# A nanobody against a family 2 glycosyl transferase

An arginine sits in a helix at the center of this site, with a glutamate on a neighboring helix to one side and a glycine-containing loop to the other. The target is a family 2 glycosyl transferase from Hyphomicrobiales, and the binder is a nanobody. All structures and binding effects here come from computation, not experiment.

Target sequence: MQRRSAFLMPVYNPAHDDLTRTVESLLAQTEVADIVIVDDGSRISISEMLVPHDNIVVLRLDRNQGITAALNRGLEYIVSSGYEFVARMDCGDICARNRIAKQKAYMDGHPDTDLLGAFADIVDERGNHLFFEGTSGGRAAIGRKLQDNAAFKHPTFFFRTSWVRKFGGYSTNYPHAEDYEFMRRVHAQGNIECLEDVLLTYEKSSSSISSKNRSAQLWSRLRVQLKYLELASVPAYVGVARTIVTLLVPAPMWARLSQLYWGRTGQRGLAT

Starting nanobody: EVQLVESGGGLVQAGGSLRLSCVASGITISSNWQAWYRQPPGNERDWVATISDGITYYADSVKGRFTVSRDNAKNTLYLQMNSLEPEDTATYYCWDANEQIWGQGTLVTVSS

In silico complex, binder last:
């Protein structure tokens, strides 16, 4: 019997323990979903790192092509295979046992919703809770947040394959901001919502996106902000201005300037 | 300037075939998502077919009769339409998902 939902998880050179824990959380779902893993040219084939499972499909790319290409390859498989929903996932995160059940039930009750997010529990590398991330307050609150940044974490995305058939997958034009552009596009062309349920545990890594990728991400974010600019929206202009300022004052330079003024730990708020 | 230009529309009898072309300039269509839409007279624009990296998707109403393809060397998207029916009468548009742009459209009229 065809499952209605498939997880989409790109991987590149994952730690074995991260891959194992994440896959176990996906297999433990109270409502079964198939798991589509896109191996983006890992040195050790992901198929060799996993115990074979009837509901796991591994799609291996010949070489590393980057996360956007891997995401789109998996989307092409999921959409062409007749699934109704895509559940986005990252290796290294943990999926709540009831995630598929909760998100699918909402989508079944709201046929006009195209993309559904959820709250994530942000934890440190030792598993300690730091904060919850997501957006409460419905479409209007999501729309305001999107003027500045993503409204919920990419690995909480749950969306209709029918929307992808009409409006495409992830854009290749916005490196390191493909999720943000996807959210802005759904907001402009469809309906986006966020559950208040906490459905993902997200590990905040000390090896998170390096400072090398910071400029590329901010530049992509700016280009997305300008593409979807709402001319009558004060938050839109504030979001653009904030991104420009952040781009022009690199984190190392901002740290130096803070030292000259005997700055306190408020540097962290200024560096963002 | 980024443009999509459709051609190949015209009048055809029911059961006939047409091939539409969409030439892209200012963008490269390879590895991107492109689609065909159609707007029947007096109606909203409907999705017809999508292509991404050689994988194709079709609306139920055209599945088995229409084929979307592209020639990356010519930067051109195609729609081969076979077994045309009067209900296929519409202005046909190509769409690029990355730029979210439409072509100007090409009219297809299927007479009974």
């Amino acid at each position: 019997m065809q499952r209605r939902s498939a997880f989409l998880m790109p991987v590149y050179n994952p730690a074995h323990d991260d891959l194992t824990r994440t896959v176990e959380s996906l297999l433990a779902q109270t409502e079964v979903a198939d798991i589509v893993i896109v191996d983006d040219g890992s040195r050790i084939s992901i198929s060799e790192m996993l115990v074979p499972h009837d509901n796991i499909v591994v799609l291996r790319l010949d070489r590393n092509q980057g996360i956007t290409a891997a995401l789109n390859r998996g989307l092409e498989y999921i959409v062409s295979s007749g699934y109704e929903f895509v559940a986005r996932m990252d290796c290294g995160d943990i999926c709540a046992r009831n995630r598929i059940a909760k998100q699918k039930a909402y989508m079944d009750g709201h046929p006009d919703t195209d993309l559904l997010g959820a709250f994530a529990d942000i934890v440190d590398e030792r598993g300690n809770h730091l904060f919850f991330e997501g957006t409460s307050g419905g479409r209007a609150a999501i729309g305001r947040k999107l003027q500045d940044n993503a409204a919920f974490k990419h690995p909480t995305f749950f969306f209709r394959t029918s929307w992808v058939r009409k409006f495409g997958g992830y854009s290749t034009n916005y490196p390191h901001a493909e999720d943000y552009e996807f959210m802005r596009r759904v907001h402009a062309q469809g309906n986006i919502e966020c559950l208040e349920d906490v459905l993902l545990t997200y590990e905040k890594s000390s090896s998170s996106i390096s400072s090398k990728n910071r400029s590329a991400q901010l530049w992509s974010r700016l280009r997305v902000q300008l593409k979807y600019l709402e001319l009558a929206s004060v938050p839109a202009y504030v979001g653009v201005a904030r991104t420009i300022v952040t781009l022009l004052v690199p984190a190392p330079m901002w740290a130096r300037l803070s030292q000259l003024y005997w700055g306190r730990t408020g540097q962290r708020g200024l560096a963002t | 300037e980024v443009q999509l230009v459709e051609s190949g529309g015209g009048l055809v009898q029911a059961g006939g075939s047409l091939r539409l072309s969409c030439v892209a300039s200012g963008i490269t269509i390879s590895s991107n998502w492109q689609a065909w839409y159609r707007q029947p007279p007096g109606n909203e624009r409907d999705w017809v077919a999508t292509i991404s990296d050689g994988i194709t998707y079709y609306a139920d109403s055209v599945k088995g009769r229409f084929t979307v393809s592209r020639d990356n060397a010519k930067n051109t998207l195609y729609l081969q339409m076979n077994s045309l029916e009067p209900e296929d009468t519409a202005t046909y548009y190509c769409w690029d998902a990355n730029e979210q742009i439409w072509g100007q459209g090409t009219l297809v009229t299927v007479s009974s």

Numbering runs sequentially along each chain, without an antibody scheme. Each round is compared with the baseline, the best design so far.

## The central helix and its surroundings

The predicted effect of Trp33→Leu, judged against the starting design, is a large reduction in binding. The binder's Trp33, in CDR1, lies against the target's Glu76, Val164, Gly168 and Gly169. With leucine, no reliable binding pose emerges. Glycines leave backbone exposed for a flat ring to rest on, and a smaller, branched side chain probably cannot cover that surface.

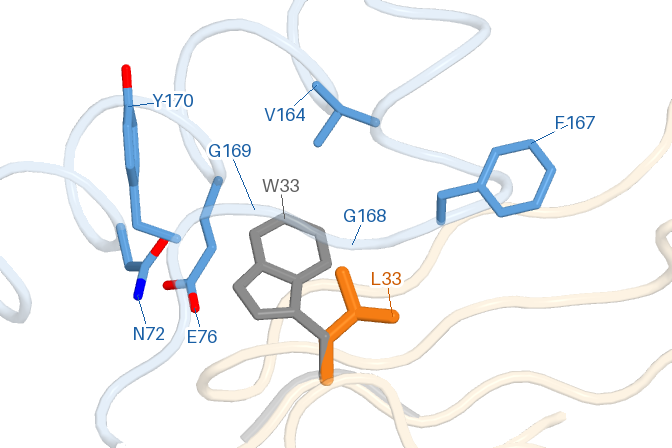
Trp33→Leu, laid onto the earlier pose near Val164, Gly168 and Gly169, with the old side chain gray, the new one orange and target residues blue. Only one of the repeated predictions is pictured each time, with dashes for its possible hydrogen bonds; the description keeps to bonds found in a majority of the models.

Our model suggests that Thr50→Tyr/Ile55→His, both in CDR2, greatly hinders recognition of the target. Thr50 packs against the target's Arg165 and hydrogen-bonds to its backbone, while Ile55 touches the target's Glu76 and Ser80. The variant has no dependable pose. Tyrosine may be too large for the threonine's place, but the two swaps cannot be separated.

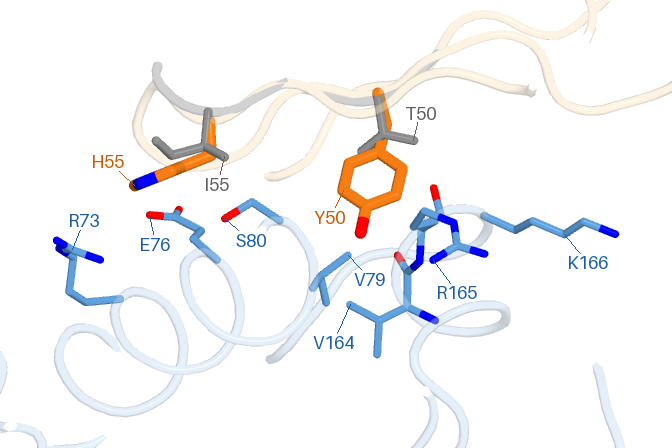
Thr50→Tyr/Ile55→His, overlaid on the earlier pose beside Glu76, Ser80 and Arg165.

Under Asn98→Arg, the interface is expected to become much weaker. From CDR3, Asn98 hydrogen-bonds to Ser171 and Thr172 in the target's loop and rests against Asn173. Its short amide can both donate and accept hydrogen bonds. Arginine is longer and only donates, which may explain why the model no longer places the binder with confidence.

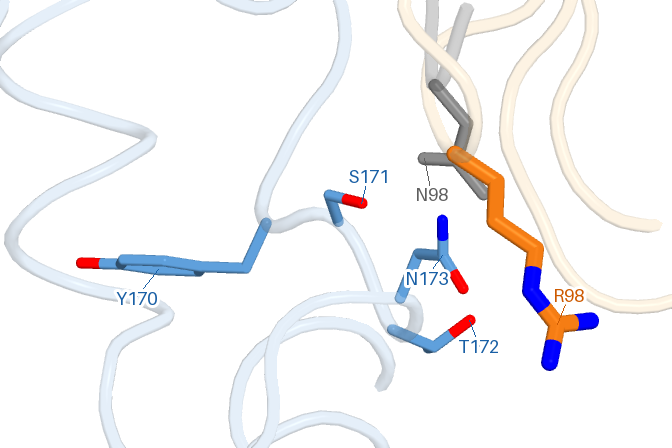
Asn98→Arg beside the target's Ser171, Thr172 and Asn173.

The next round makes two swaps, Asn32→Thr/Tyr57→Trp, and the predicted outcome is a large improvement. In CDR1, Asn32 only grazes the target's Thr172, and threonine makes no lasting contact. In CDR2, Tyr57 lies on the target's Val79, Ser80 and Arg165, and tryptophan keeps Val79 and Arg165. Its broader ring plausibly suits the valine and the arginine's long side chain, though neither swap is tested alone. The contacts do not explain the size of the gain, and the binder's Gln100 even loses a hydrogen bond to the target's Tyr228. Both swaps enter the baseline.

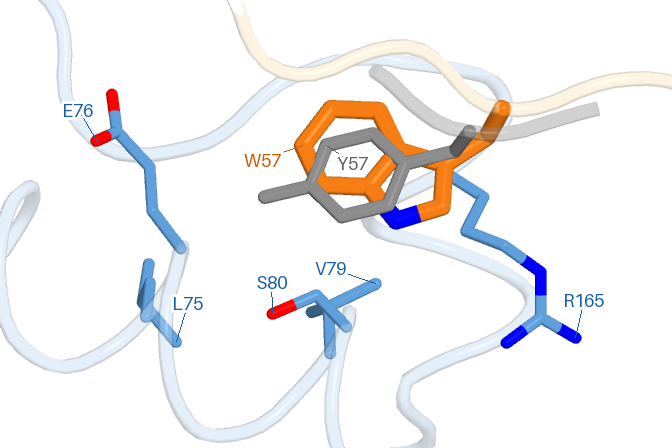
Tyr57→Trp with the target's Val79, Ser80 and Arg165.

## The glutamate's helix and the flanking contacts

Introduced into this baseline, Ser52→Glu produces a large predicted loss in binding. Ser52, in CDR2, touches and hydrogen-bonds to the target's Glu76. The swap brings a negative charge toward that glutamate, which already has the binder's Asp53 nearby. Repulsion is a likely reason that no convincing pose remains.

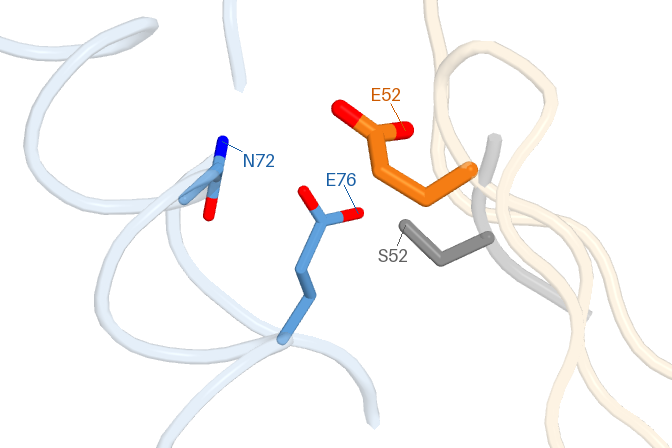
Ser52→Glu near the target's Asn72 and Glu76.

The computed effect of Asn98→Tyr/Ile101→Phe is a steep reduction in binding. In the baseline, Asn98 hydrogen-bonds to the target's Thr172 and Asn173, while Ile101, also in CDR3, only brushes the target's Lys227. With both rings in place, the pose is uncertain. As with arginine, a bulky residue at 98 may disrupt a close polar fit, although Phe101 could contribute.

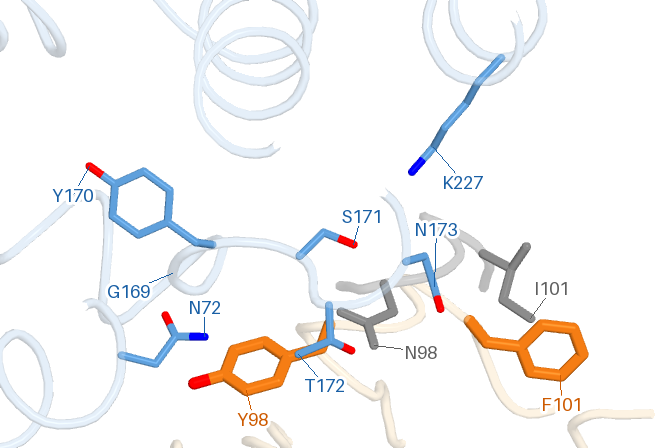
Asn98→Tyr/Ile101→Phe with the target's Ser171, Thr172, Asn173 and Lys227.

Our model suggests that Trp33→Tyr/Thr50→Gln severely hinders recognition. The swaps alter both the ring covering the target's Gly168 and Gly169 and the hydrogen bond to its Arg165 backbone, and no trustworthy pose results. Tyrosine is aromatic but narrower than tryptophan, and glutamine is polar but longer than threonine. Either mismatch could be responsible.

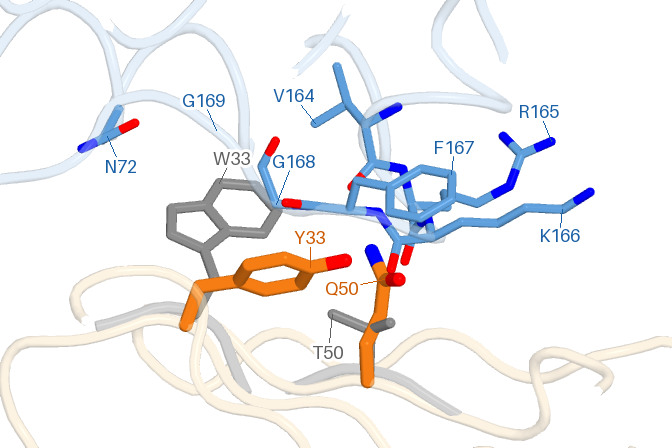
Trp33→Tyr/Thr50→Gln, superimposed on the earlier pose near Arg165, Gly168 and Gly169.

Under Ile55→Lys/Trp57→Met, the modelled interface becomes far weaker. Ile55 has only a faint contact with the target's Ser80 in this baseline, whereas Trp57 rests on Val79 and Arg165. The variant cannot be placed reliably. Lysine might seem a good partner for Glu76, but any benefit is outweighed, perhaps because flexible methionine is a poor substitute for a rigid ring. The lysine itself may also be at fault.

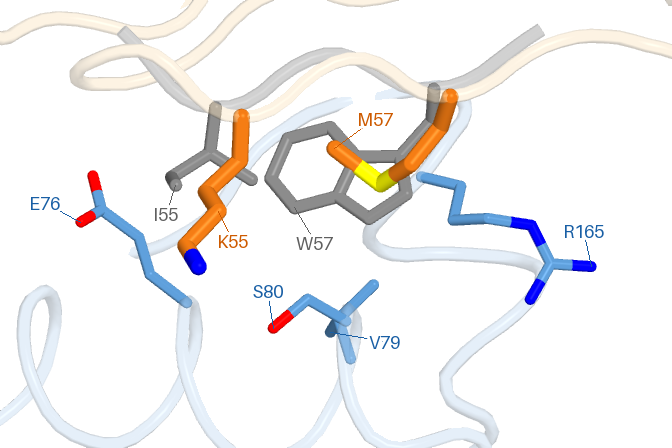
Ile55→Lys/Trp57→Met near the target's Glu76, Val79, Ser80 and Arg165.

A single swap is made, Ser52→Phe, and the predicted outcome is an improvement. Phenylalanine gives up serine's hydrogen bond to the target's Glu76 but packs against both Glu76 and Asn72. Nearby in the binder, Ile55 gains contact with Glu76 as Trp33 loses it. Covering this helix with an uncharged ring appears to be worth more than the hydrogen bond. Phe52 joins the baseline.

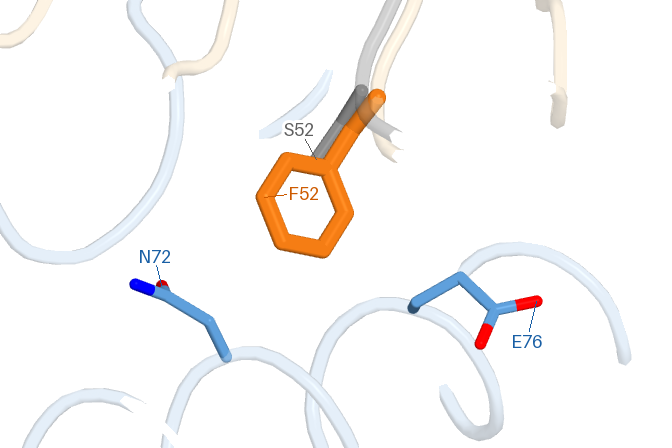
Ser52→Phe against the target's Asn72 and Glu76.

## The surface facing Arg165 and Lys166

Placed in the new baseline, Ala35→Pro produces a predicted loss in binding. Ala35, in CDR1, has no steady contact with the target, and proline only skims its Arg165 and Lys166. Farther away, the binder's Asn98 loses a backbone hydrogen bond to the target's Asn173. Proline restricts the backbone and lacks an amide hydrogen, so it may distort the strand that carries Trp33.

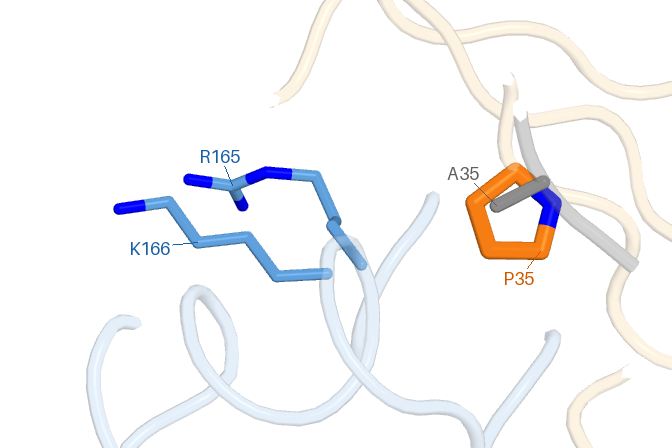
Ala35→Pro beside the target's Arg165 and Lys166.

The expected effect of Thr50→Ala is a large reduction in binding. Alanine cannot make threonine's hydrogen bond to the target's Arg165 backbone, and it hardly reaches that residue. The binder's Asn98 also shifts, gaining packing on the target's Asn173 but losing a backbone hydrogen bond to Ser171. This round isolates position 50 and suggests that being small is not enough: the hydroxyl, the snug packing or both matter.

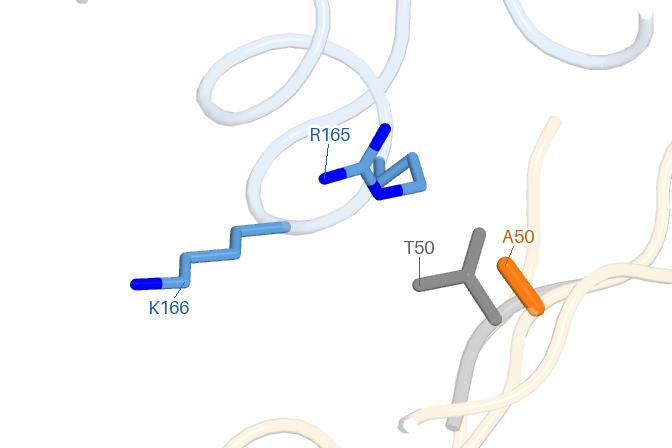
Thr50→Ala facing the target's Arg165 and Lys166.

Our model suggests that Gln34→Met/Phe52→Ala hinders recognition. Neither residue at CDR1 position 34 holds a contact with the target. Ala52 still touches the target's Glu76 but no longer reaches Asn72. The binder's Trp33 returns to Glu76 and loses a hydrogen bond to Asn72, while framework Trp47 loses one to the Arg165 backbone. Removing the ring is the likelier cause, though methionine could act indirectly.

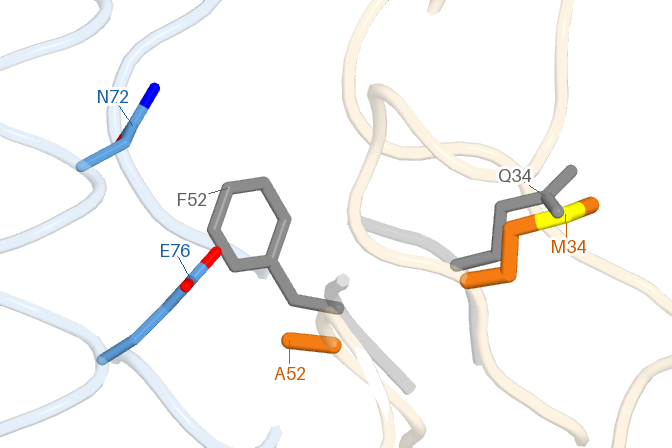
Gln34→Met/Phe52→Ala with the target's Asn72 and Glu76.

Under Thr50→His, the interface is predicted to become much weaker. Threonine's close contact with the target's Arg165 gives way to an uncertain pose. Histidine can form hydrogen bonds, but its ring probably does not fit here. Taken with alanine, and with the paired swaps to tyrosine and glutamine, this points to a need for both compact size and a well-placed hydroxyl.

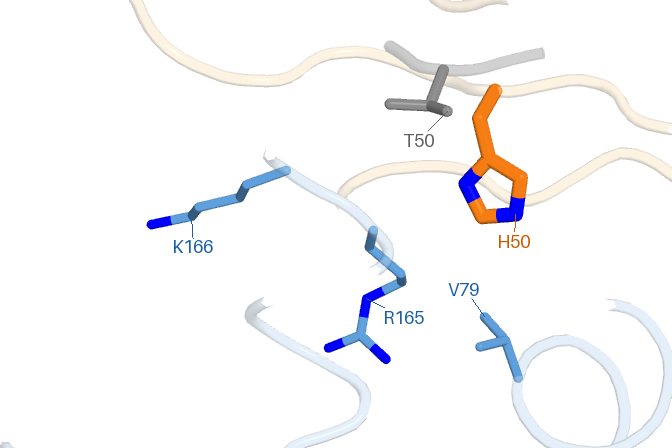
Thr50→His near the target's Val79, Arg165 and Lys166.

## The edges of CDR2 and CDR3

The binder receives Ile55→Ser, and the computed outcome is an improvement. Isoleucine only packs against the target's Glu76. Serine keeps that contact and adds hydrogen bonds to Glu76 and Ser80, which lie a helical turn apart. A short hydroxyl side chain seems well suited to bridging them, whereas the larger histidine and lysine appeared only in pairs that fared poorly. Ser55 is carried forward.

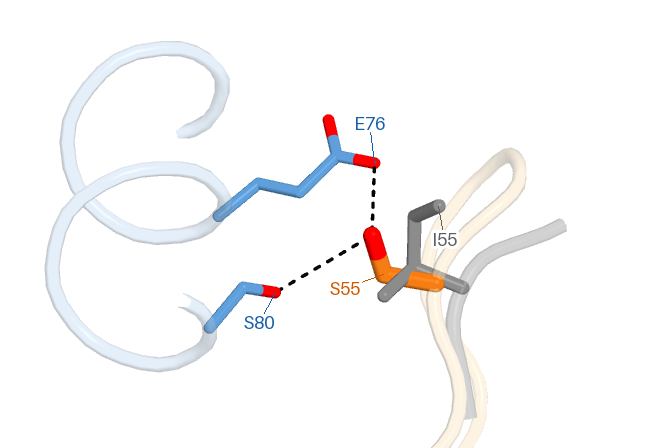
Ile55→Ser with the target's Glu76 and Ser80.

Introduced into that baseline, Asp53→Gly/Ala97→Gln produces essentially no net change in predicted binding. Glycine removes a negative charge near the target's Glu76, and the backbones of the binder's Gly54 and Ser55 gain hydrogen bonds to that glutamate. In CDR3, Ala97 lightly touches the target's Phe167 and Gly168, while glutamine packs on Gly168 and Arg185. However, the binder's Thr50 loses its packing on Arg165. Gains and losses may cancel, and the baseline stays as it is.

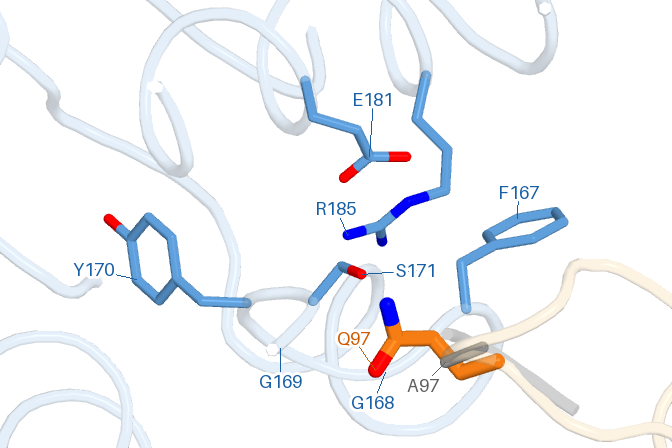
Ala97→Gln near the target's Phe167, Gly168 and Arg185.

## The whole interface

The best design carries Asn32→Thr/Ser52→Phe/Ile55→Ser/Tyr57→Trp. It is predicted to bind far better than the start, with a confidently modelled interface.

Final nanobody: EVQLVESGGGLVQAGGSLRLSCVASGITISSTWQAWYRQPPGNERDWVATIFDGSTWYADSVKGRFTVSRDNAKNTLYLQMNSLEPEDTATYYCWDANEQIWGQGTLVTVSS

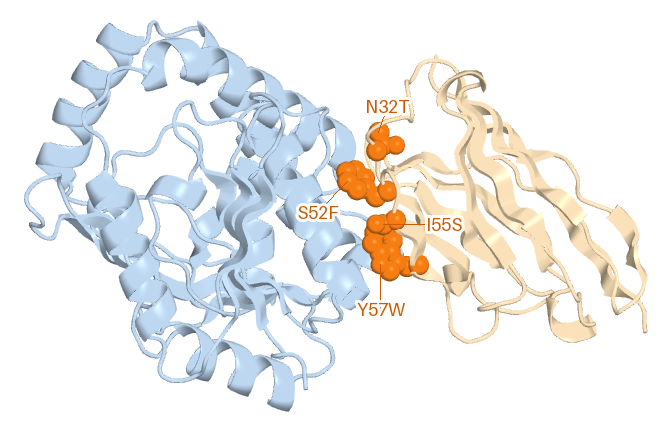
The final complex, with the target pale blue, the binder pale orange and the side chains that differ from the start shown as orange spheres.

At the center, the predictions favor tryptophan at binder position 33, spread over the target's Asn72, Leu75, Val164, Gly168 and Gly169, and threonine at 50, hydrogen-bonded to the Arg165 backbone. Framework Tyr37 and Trp47 add hydrogen bonds to the backbones of Lys166 and Arg165, though neither is varied here.

Along the target's Glu76 helix, they favor phenylalanine at 52 to cover Asn72 and Glu76, and serine at 55 to bridge Glu76 and Ser80. Tryptophan at 57 lies over Val79 and Arg165, with its credit shared with Thr32. In CDR3, they favor the short amide of Asn98 against the target's Ser171 to Asn173, flanked by the untested Trp95, Glu99 and Gln100.

The predictions argue against a smaller side chain at 33, either shrinking or enlarging Thr50, a negative charge at 52, proline at 35, and long or bulky residues at 98.